The target is a DNA-binding HxlR family transcriptional regulator from Streptomycetaceae.

Target sequence: MEEEELCPCRPLLDRLGDRWSALTLSLLGEGPAYFGELERRMSPVSRKVLTQTLRGLERDGLVLRTVEQSPVVRVSYALSELGASLTGPLLAIRRWTDRHQPSVDAARSAYDAARPSPGVTALRERAAAGRATSVA

Starting nanobody sequence: QVQLVESGGGLVQPGRSLRLSCAASGYGVPYWKMAWYRQAPGKQRELVASILYGGGTDYADSVKGRFTISRDNGKNTVYLQMNSLKPEDTAVYYCNVGGGRYWGQGTQVTVSS

A model of the two together, with the target as the first chain:
Amino acid sequence: MEEEELCPCRPLLDRLGDRWSALTLSLLGEGPAYFGELERRMSPVSRKVLTQTLRGLERDGLVLRTVEQSPVVRVSYALSELGASLTGPLLAIRRWTDRHQPSVDAARSAYDAARPSPGVTALRERAAAGRATSVA
Amino acid sequence: QVQLVESGGGLVQPGRSLRLSCAASGYGVPYWKMAWYRQAPGKQRELVASILYGGGTDYADSVKGRFTISRDNGKNTVYLQMNSLKPEDTAVYYCNVGGGRYWGQGTQVTVSS
């Protein structure tokens, strides 16, 4: 269940931070793809999640859906001009992340190690309350 | 239908430069990743450089600092500036778009005394 604190602003940055949206944009930067091709390359994404991802990207104007006529009707997905212009910035962010993730992980570990467990905090609070009561 | 027209290959001495061009056309092509590959005799085709519509680039380690890929999105043309050429750069260079789907005929680059 999502909190209703969900930001009413759904900025493009949130879209780019979504792992399936970012991966879809990266794959389509290479050229168009059919749904099945995306599904296979994005395993273990579910079909439902991929459908939702593509709809969101289409709604944002980043992906175009085209019905191709052939002996069999096929649907392909491709970047729009706007979506294509985003592939460079997205790659730059990914490269930064790849280079610096170990430093971020180290900082997170240090932060977590300095933080007492909730149980210890509760014991400290009870002990403090006991001291205050005995003084009174 | 996708068409790729390559030019700029030739015979040059070591240390010299060449600039390859590939004009691409076709529905959707202007927004796709464009790349240069090369194939030396007896070897597998290898990526040399690629460039996204938005400008992100990637290079083979053997050409970093010597080759520069660029694109003119208005002309749907990709370029490869090849500086400080070495005999090891001798190969047929292929333009590629669409993630390996479409290839040019190739242009010969020969670096020899």

Every structure and binding outcome here comes from a computed prediction rather than a measurement.

## Trial 1: Pro30Val

In silico, the Pro30Val variant's affinity improves over the starting design. Binder position 30 (numbering runs sequentially along each chain) lies in CDR1, and neither proline nor valine keeps a steady contact with the target, so the contacts don't explain the gain. Releasing proline's backbone constraint may help the loop settle. This variant becomes the baseline.

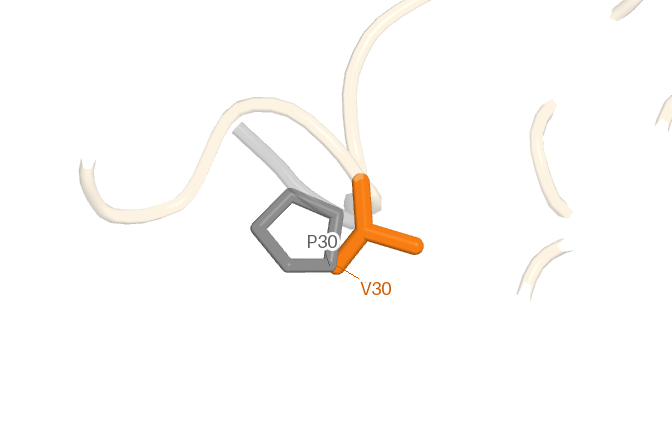
Pro30Val, with the old side chain gray and the new one orange; target residues, blue in close-ups, are too distant to appear here. These views use one predicted model apiece and draw its polar contacts as dashes; the discussion ignores those that don't recur across predictions.

## Trial 2: Gly99Leu

Predicted binding with Gly99Leu worsens. In CDR3, Gly99 makes a main-chain hydrogen bond to the backbone of target Glu30. Leucine instead rests against target Glu30 and Arg41, and binder Lys33 gains a salt bridge to Glu30, but the backbone bond disappears. The new contacts apparently fail to repay that loss, and the baseline stays.

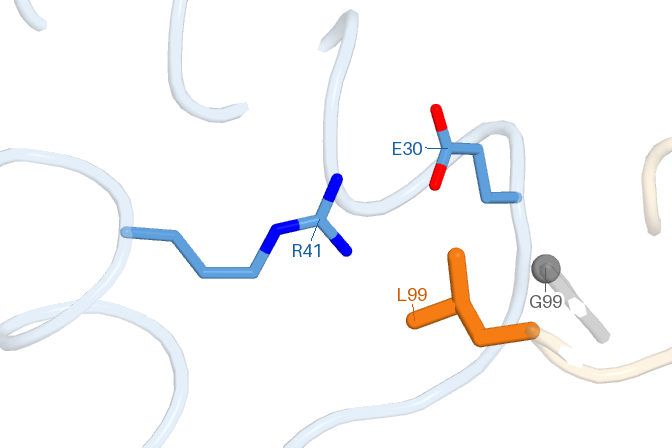
Gly99Leu beside target Glu30 and Arg41.

## Trial 3: Tyr31Ala/Trp32Leu/Tyr53Arg

The computed verdict on Tyr31Ala/Trp32Leu/Tyr53Arg is greatly reduced binding. In the baseline, CDR1's Tyr31 lies against target Glu81 and Ala84, and its neighbour Trp32 covers the target loop at Gly31 and Pro32. CDR2's Tyr53 hydrogen-bonds to Glu81 and packs along that helix at Glu81, Ala84 and Ser85.

The variant cannot be placed reliably and is dropped. Stripping out these aromatic rings plausibly removes much of the complementary surface, though no single mutation can be blamed.

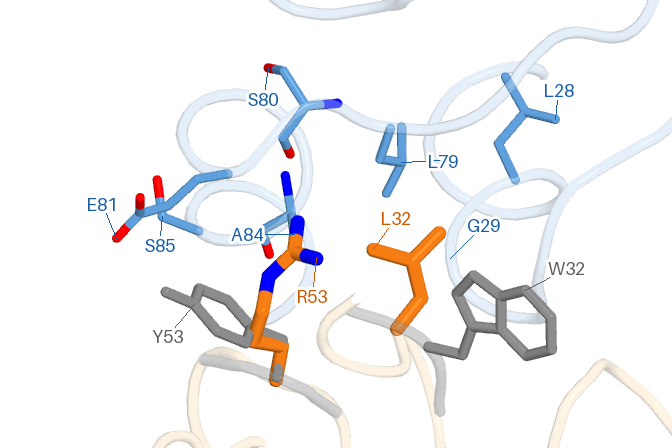
Tyr53Arg and Trp32Leu laid onto the baseline pose, near target Gly29, Glu81, Ala84 and Ser85.

## Trial 4: Tyr53His/Arg101Asn

Predicted affinity after Tyr53His/Arg101Asn is sharply reduced. Binder Arg101, in CDR3, normally forms a salt bridge with target Glu37 and a hydrogen bond to the backbone of target Pro32. Asparagine lacks its charge and length, while histidine may fall short of target Glu81 where tyrosine reaches it. Either could matter, but there is no trustworthy pose to inspect. Neither is kept.

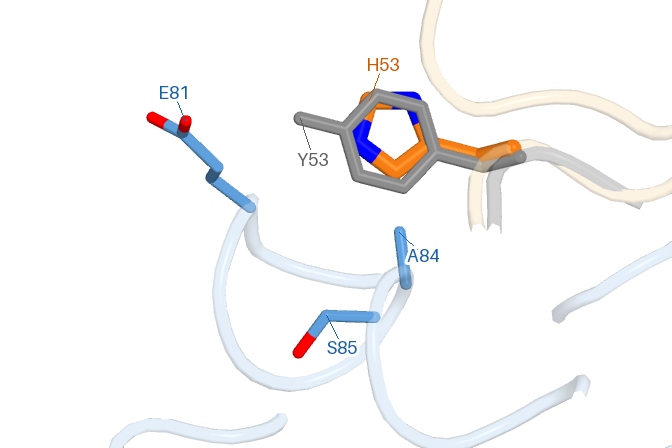
Tyr53His with target Glu81, Ala84 and Ser85.

## Trial 5: Arg101Ile

Swapping in Arg101Ile is expected to leave the nanobody a weaker binder. Isoleucine only grazes target Pro32, giving up both the hydrogen bond to its backbone and the salt bridge to target Glu37. This patch seems to favor a long, positively charged hydrogen-bond donor, so Arg101 stays.

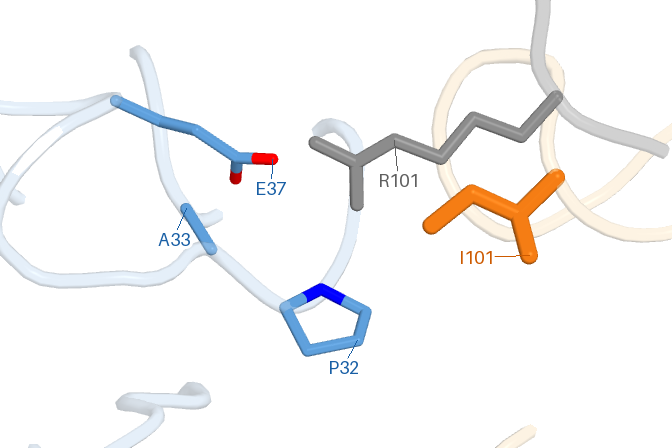
Arg101Ile near target Pro32, Ala33 and Glu37.

## Trial 6: Val97Thr/Gly99Leu

In silico, the Val97Thr/Gly99Leu variant's affinity rises above the baseline's. In CDR3, Val97 has no lasting target contact, and Thr97 only brushes target Glu30. Leu99, however, now preserves the backbone bond to Glu30 while packing against target Glu30, Gly31, Ala33 and Arg41. Its backbone also hydrogen-bonds to Arg41, and binder Lys33 gains the salt bridge to Glu30.

Only Val97Thr separates this variant from trial 2. Threonine, about valine's size but polar, may let the loop accommodate leucine without sacrificing its backbone pairing. Both mutations enter the baseline.

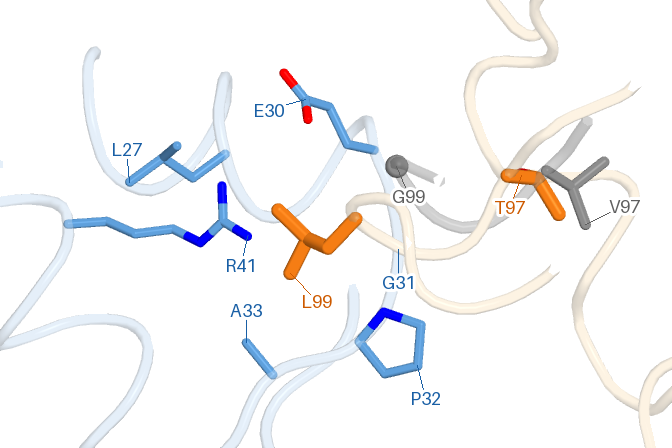
Val97Thr/Gly99Leu with target Glu30, Gly31, Ala33 and Arg41.

## Trial 7: Leu52Thr

Modelled binding with Leu52Thr worsens markedly. CDR2's Leu52 sits against Thr87 and Leu91 on a target helix, whereas threonine makes only glancing contact with these and Gly88. Binder Tyr53 also loses its packing against target Glu81. A smaller, more polar side chain probably underfills this largely nonpolar patch and unsettles its neighbour. The baseline keeps Leu52.

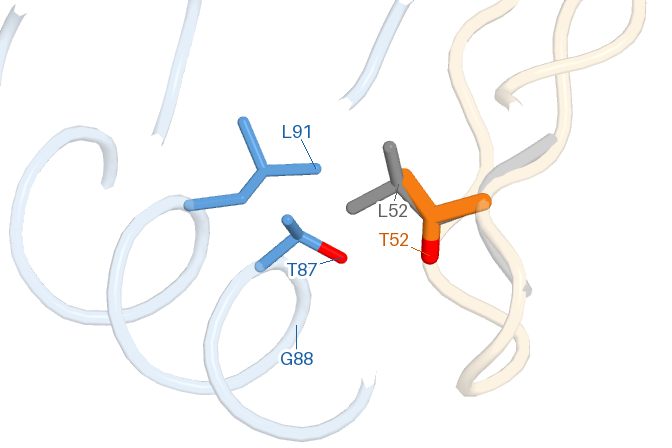
Leu52Thr opposite target Thr87, Gly88 and Leu91.

## Trial 8: Lys33Thr/Thr57Val/Leu99Phe

The predicted verdict on Lys33Thr/Thr57Val/Leu99Phe is much weaker binding. In the baseline, binder Lys33 pairs backbones with target Gly29 and forms the salt bridge to target Glu30, which binder Leu99 also grips. CDR2's Thr57 uses its backbone to hydrogen-bond to target Arg95.

No dependable pose emerges for the variant, which is discarded. Losing lysine's charge or crowding in a phenyl ring could be responsible, but the mutations' effects cannot be separated.

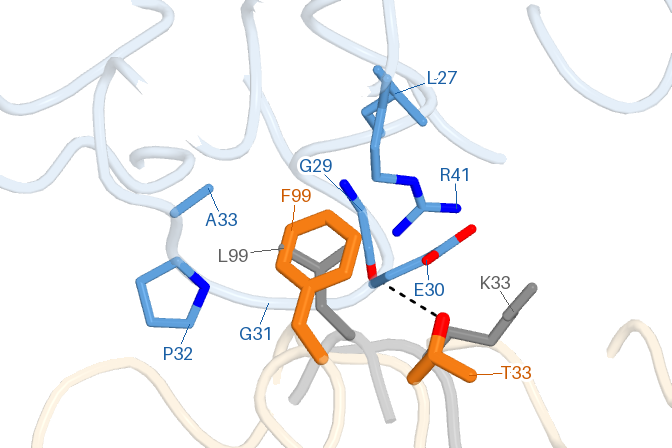
Leu99Phe and Lys33Thr around target Gly29, Glu30, Gly31 and Arg41.

## Trial 9: Gly56Gln

Computed affinity after Gly56Gln is improved. Gly56 in CDR2 makes no persistent contact, while glutamine reaches target Gly88. A glycine in a helix leaves an exposed stretch of backbone, and glutamine's long side chain may help by covering it, extending the patch beside binder Leu52. Gln56 joins the baseline.

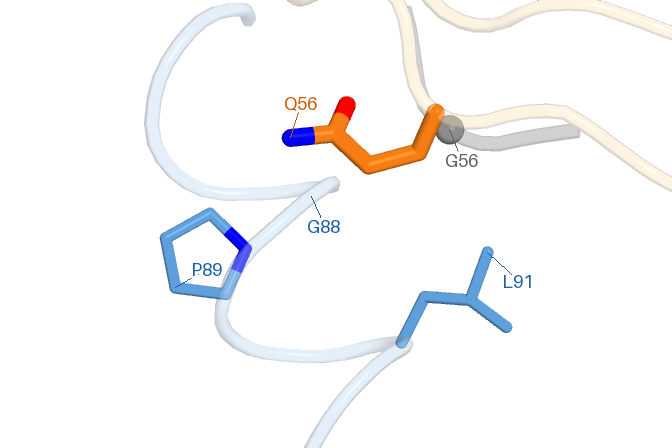
Gly56Gln near target Gly88, Pro89 and Leu91.

## Trial 10: Gly98Leu

Introducing Gly98Leu is predicted to make the nanobody a far weaker binder. In the baseline, CDR3's Gly98 hydrogen-bonds to target Glu30, main chain to main chain. With leucine, the binder's placement becomes uncertain. Such a close approach may leave no room for a side chain, or may need backbone angles that suit glycine. Gly98 is retained.

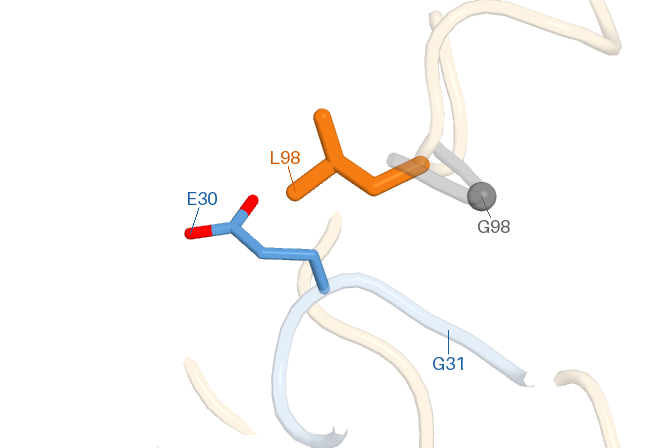
Gly98Leu beside target Glu30 and Gly31.

## Trial 11: Tyr31Leu

In silico, the Tyr31Leu variant's affinity is on par with the baseline. Leucine lies against target Glu81 and Ala84 just as tyrosine does, suggesting that this CDR1 position supplies nonpolar bulk and needs neither the ring nor the hydroxyl. With no clear gain, the baseline is unchanged.

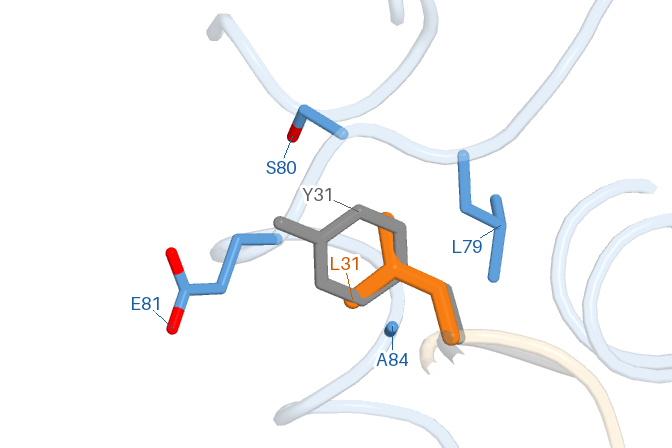
Tyr31Leu with target Leu79, Ser80, Glu81 and Ala84.

## Trial 12: Leu52Ile

Predicted binding with Leu52Ile holds. Isoleucine maintains the packing against target Thr87 but not Leu91, so the latter contact looks dispensable. Because isoleucine and threonine are both beta-branched, the loss in trial 7 more likely reflects size or polarity than branching. The baseline retains leucine.

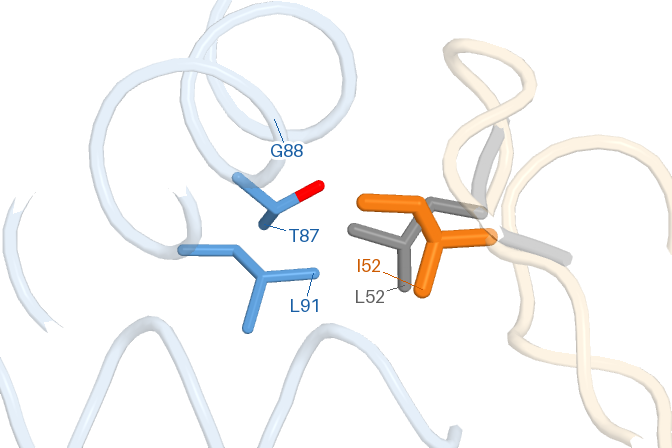
Leu52Ile facing target Thr87, Gly88 and Leu91.

## Trial 13: Tyr31Leu/Leu52Ile

The computed verdict on Tyr31Leu/Leu52Ile is essentially unchanged binding. Each residue behaves as it does alone: Leu31 meets target Glu81 and Ala84, and Ile52 meets target Thr87. The hydrogen bond from binder Leu99's backbone to target Arg41, seen in trial 6 but missing from the current baseline model, returns without evident benefit. The pair is not adopted here.

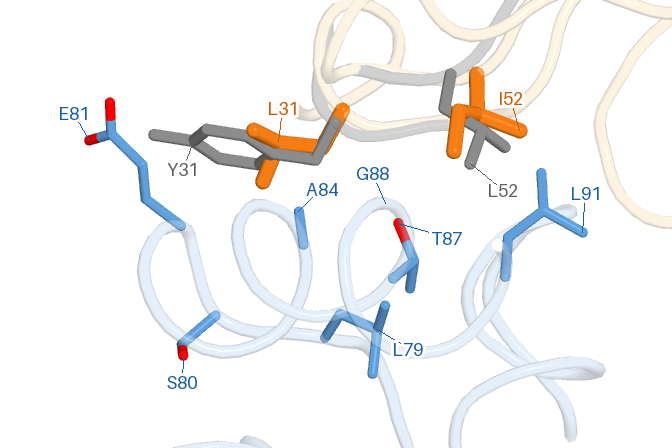
Tyr31Leu/Leu52Ile along target Glu81, Ala84, Thr87 and Leu91.

## Trial 14: Tyr53Ile/Thr57Ser/Thr97Arg

Modelled affinity after Tyr53Ile/Thr57Ser/Thr97Arg falls steeply. The variant has no convincing pose, so only the old contacts offer clues. Isoleucine cannot reproduce Tyr53's hydrogen bond to target Glu81, and arginine adds considerable bulk where Thr97 just reaches target Glu30. Serine could in principle keep the backbone bond to target Arg95. The cause remains unresolved, and the baseline stands.

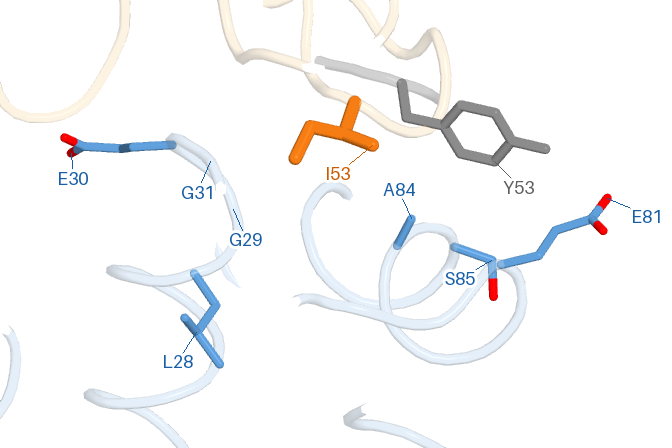
Tyr53Ile among target Gly29, Glu81, Ala84 and Ser85.

## Trial 15: Tyr31Leu/Met34Lys/Leu52Ile

Swapping in Tyr31Leu/Met34Lys/Leu52Ile is expected to give a stronger binder. The contacts repeat trial 13: Leu31 against target Glu81 and Ala84, Ile52 against target Thr87, and Leu99's backbone bonded to target Arg41.

That comparison points to Met34Lys as the difference, at least in this background. Yet neither methionine nor lysine at this CDR1 position steadily engages the target, so any effect is presumably indirect. All three mutations pass into the baseline.

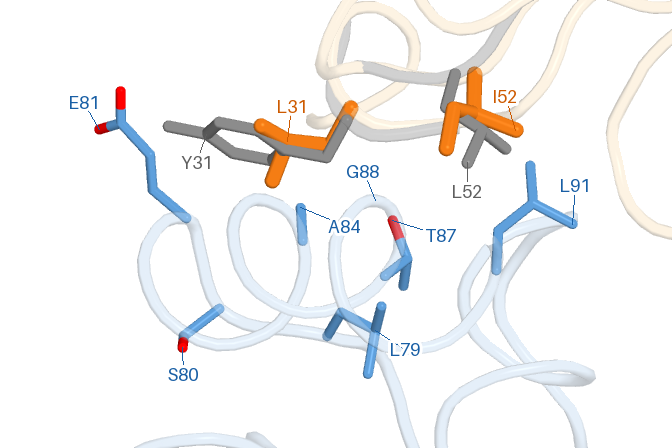
Tyr31Leu and Leu52Ile beside target Glu81, Ala84, Thr87 and Leu91.

## Trial 16: Arg101Met

In silico, the Arg101Met variant's affinity drops far below the baseline's. Methionine spreads over target Pro32, Ala33, Tyr34 and Ser76, but forfeits the salt bridge to Glu37 and the hydrogen bond to Pro32. Together with Arg101Ile, this suggests that nonpolar packing cannot replace arginine's polar interactions here. Arginine remains.

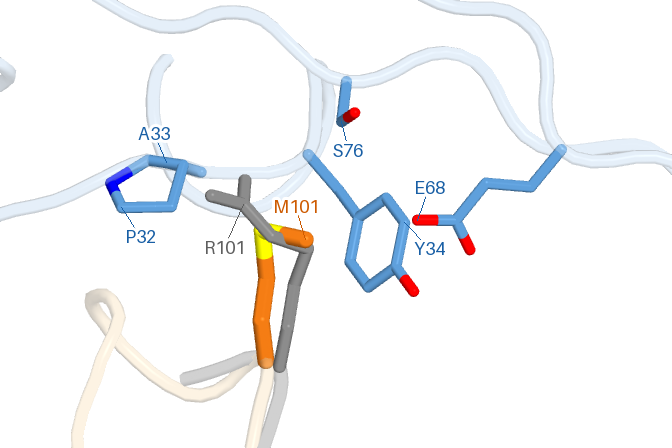
Arg101Met, with the old binder laid onto the new pose, near target Pro32, Ala33, Tyr34 and Ser76.

## Trial 17: Thr57Glu

Computed binding with Thr57Glu holds about level. Both residues hydrogen-bond to target Arg95 through their backbone, which probably explains the tolerance. Although glutamate could complement that arginine's charge, no salt bridge appears. The baseline keeps Thr57.

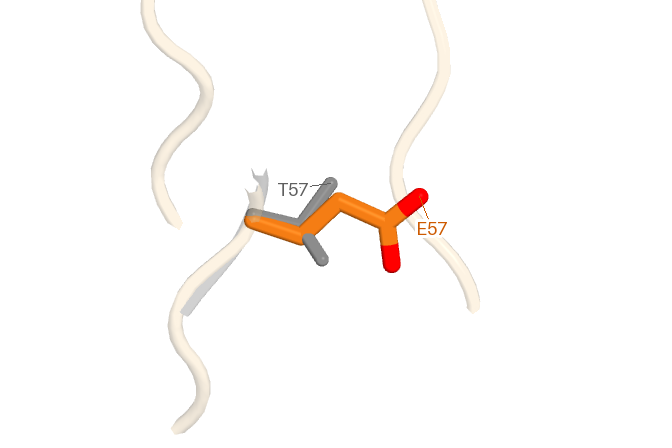
Thr57Glu, with no target residue near enough to be drawn.

## Trial 18: Trp32Tyr/Lys33Gly/Gln56Ile

The predicted verdict on Trp32Tyr/Lys33Gly/Gln56Ile is severely reduced binding. In the baseline, Trp32 covers target Glu30, Gly31 and Pro32, Lys33 holds target Gly29 and Glu30, and Gln56 rests on target Gly88. The variant finds no well-defined position. A smaller ring, a lost charge with a looser backbone, or branching near the target helix might each contribute. None is carried forward.

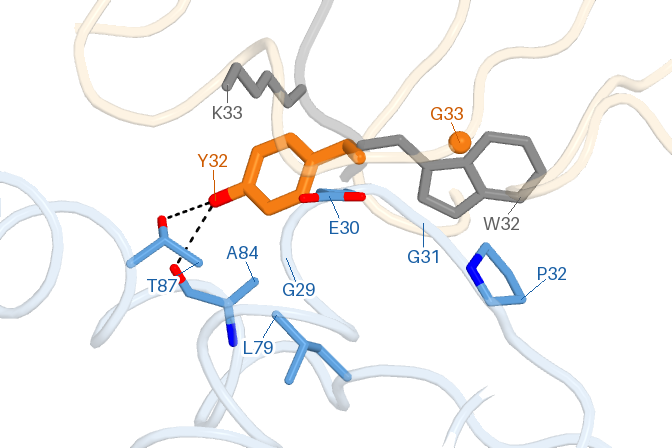
Trp32Tyr and Lys33Gly with target Gly29, Glu30, Gly31 and Pro32.

## What this target wants from a binder

The best design comes from trial 15 and carries Pro30Val/Tyr31Leu/Met34Lys/Leu52Ile/Gly56Gln/Val97Thr/Gly99Leu. It is predicted to bind far better than the start, with a confidently modelled interface.

Final sequence: QVQLVESGGGLVQPGRSLRLSCAASGYGVVLWKKAWYRQAPGKQRELVASIIYGGQTDYADSVKGRFTISRDNGKNTVYLQMNSLKPEDTAVYYCNTGLGRYWGQGTQVTVSS

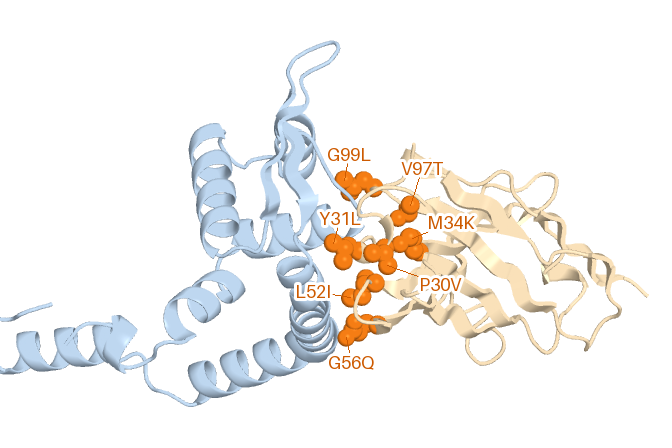
The whole final complex, with the target pale blue, the binder pale orange and side chains that differ from the start as orange spheres.

The predictions favor close backbone pairing around target Gly29 and Glu30, supplied by binder Lys33, Gly98 and Leu99. Glycine suits position 98, while leucine at 99 helps alongside Thr97, where the pairing survives. Binder Trp32 covers the adjoining loop, and positive side chains meet the nearby acids: Lys33 for target Glu30, and Arg101 for target Glu37. The case for Arg101 is firmer, since Trp32 and Lys33 are never changed alone.

Along the target helix from Glu81 to Arg95, they favor substantial side chains that can pack: tyrosine or leucine at binder position 31, leucine or isoleucine at 52, and glutamine at 56. Binder Tyr53 offers both packing and a hydrogen bond, although it too is only changed in combinations. Position 57 works through its backbone and accepts threonine or glutamate. Binder Val30 and Lys34 appear to help without steady target contact.

The predictions argue against a small polar residue at binder position 52, bulk at 98, trading Arg101's charge for nonpolar contact, and added packing that costs the backbone hydrogen bonds to target Glu30.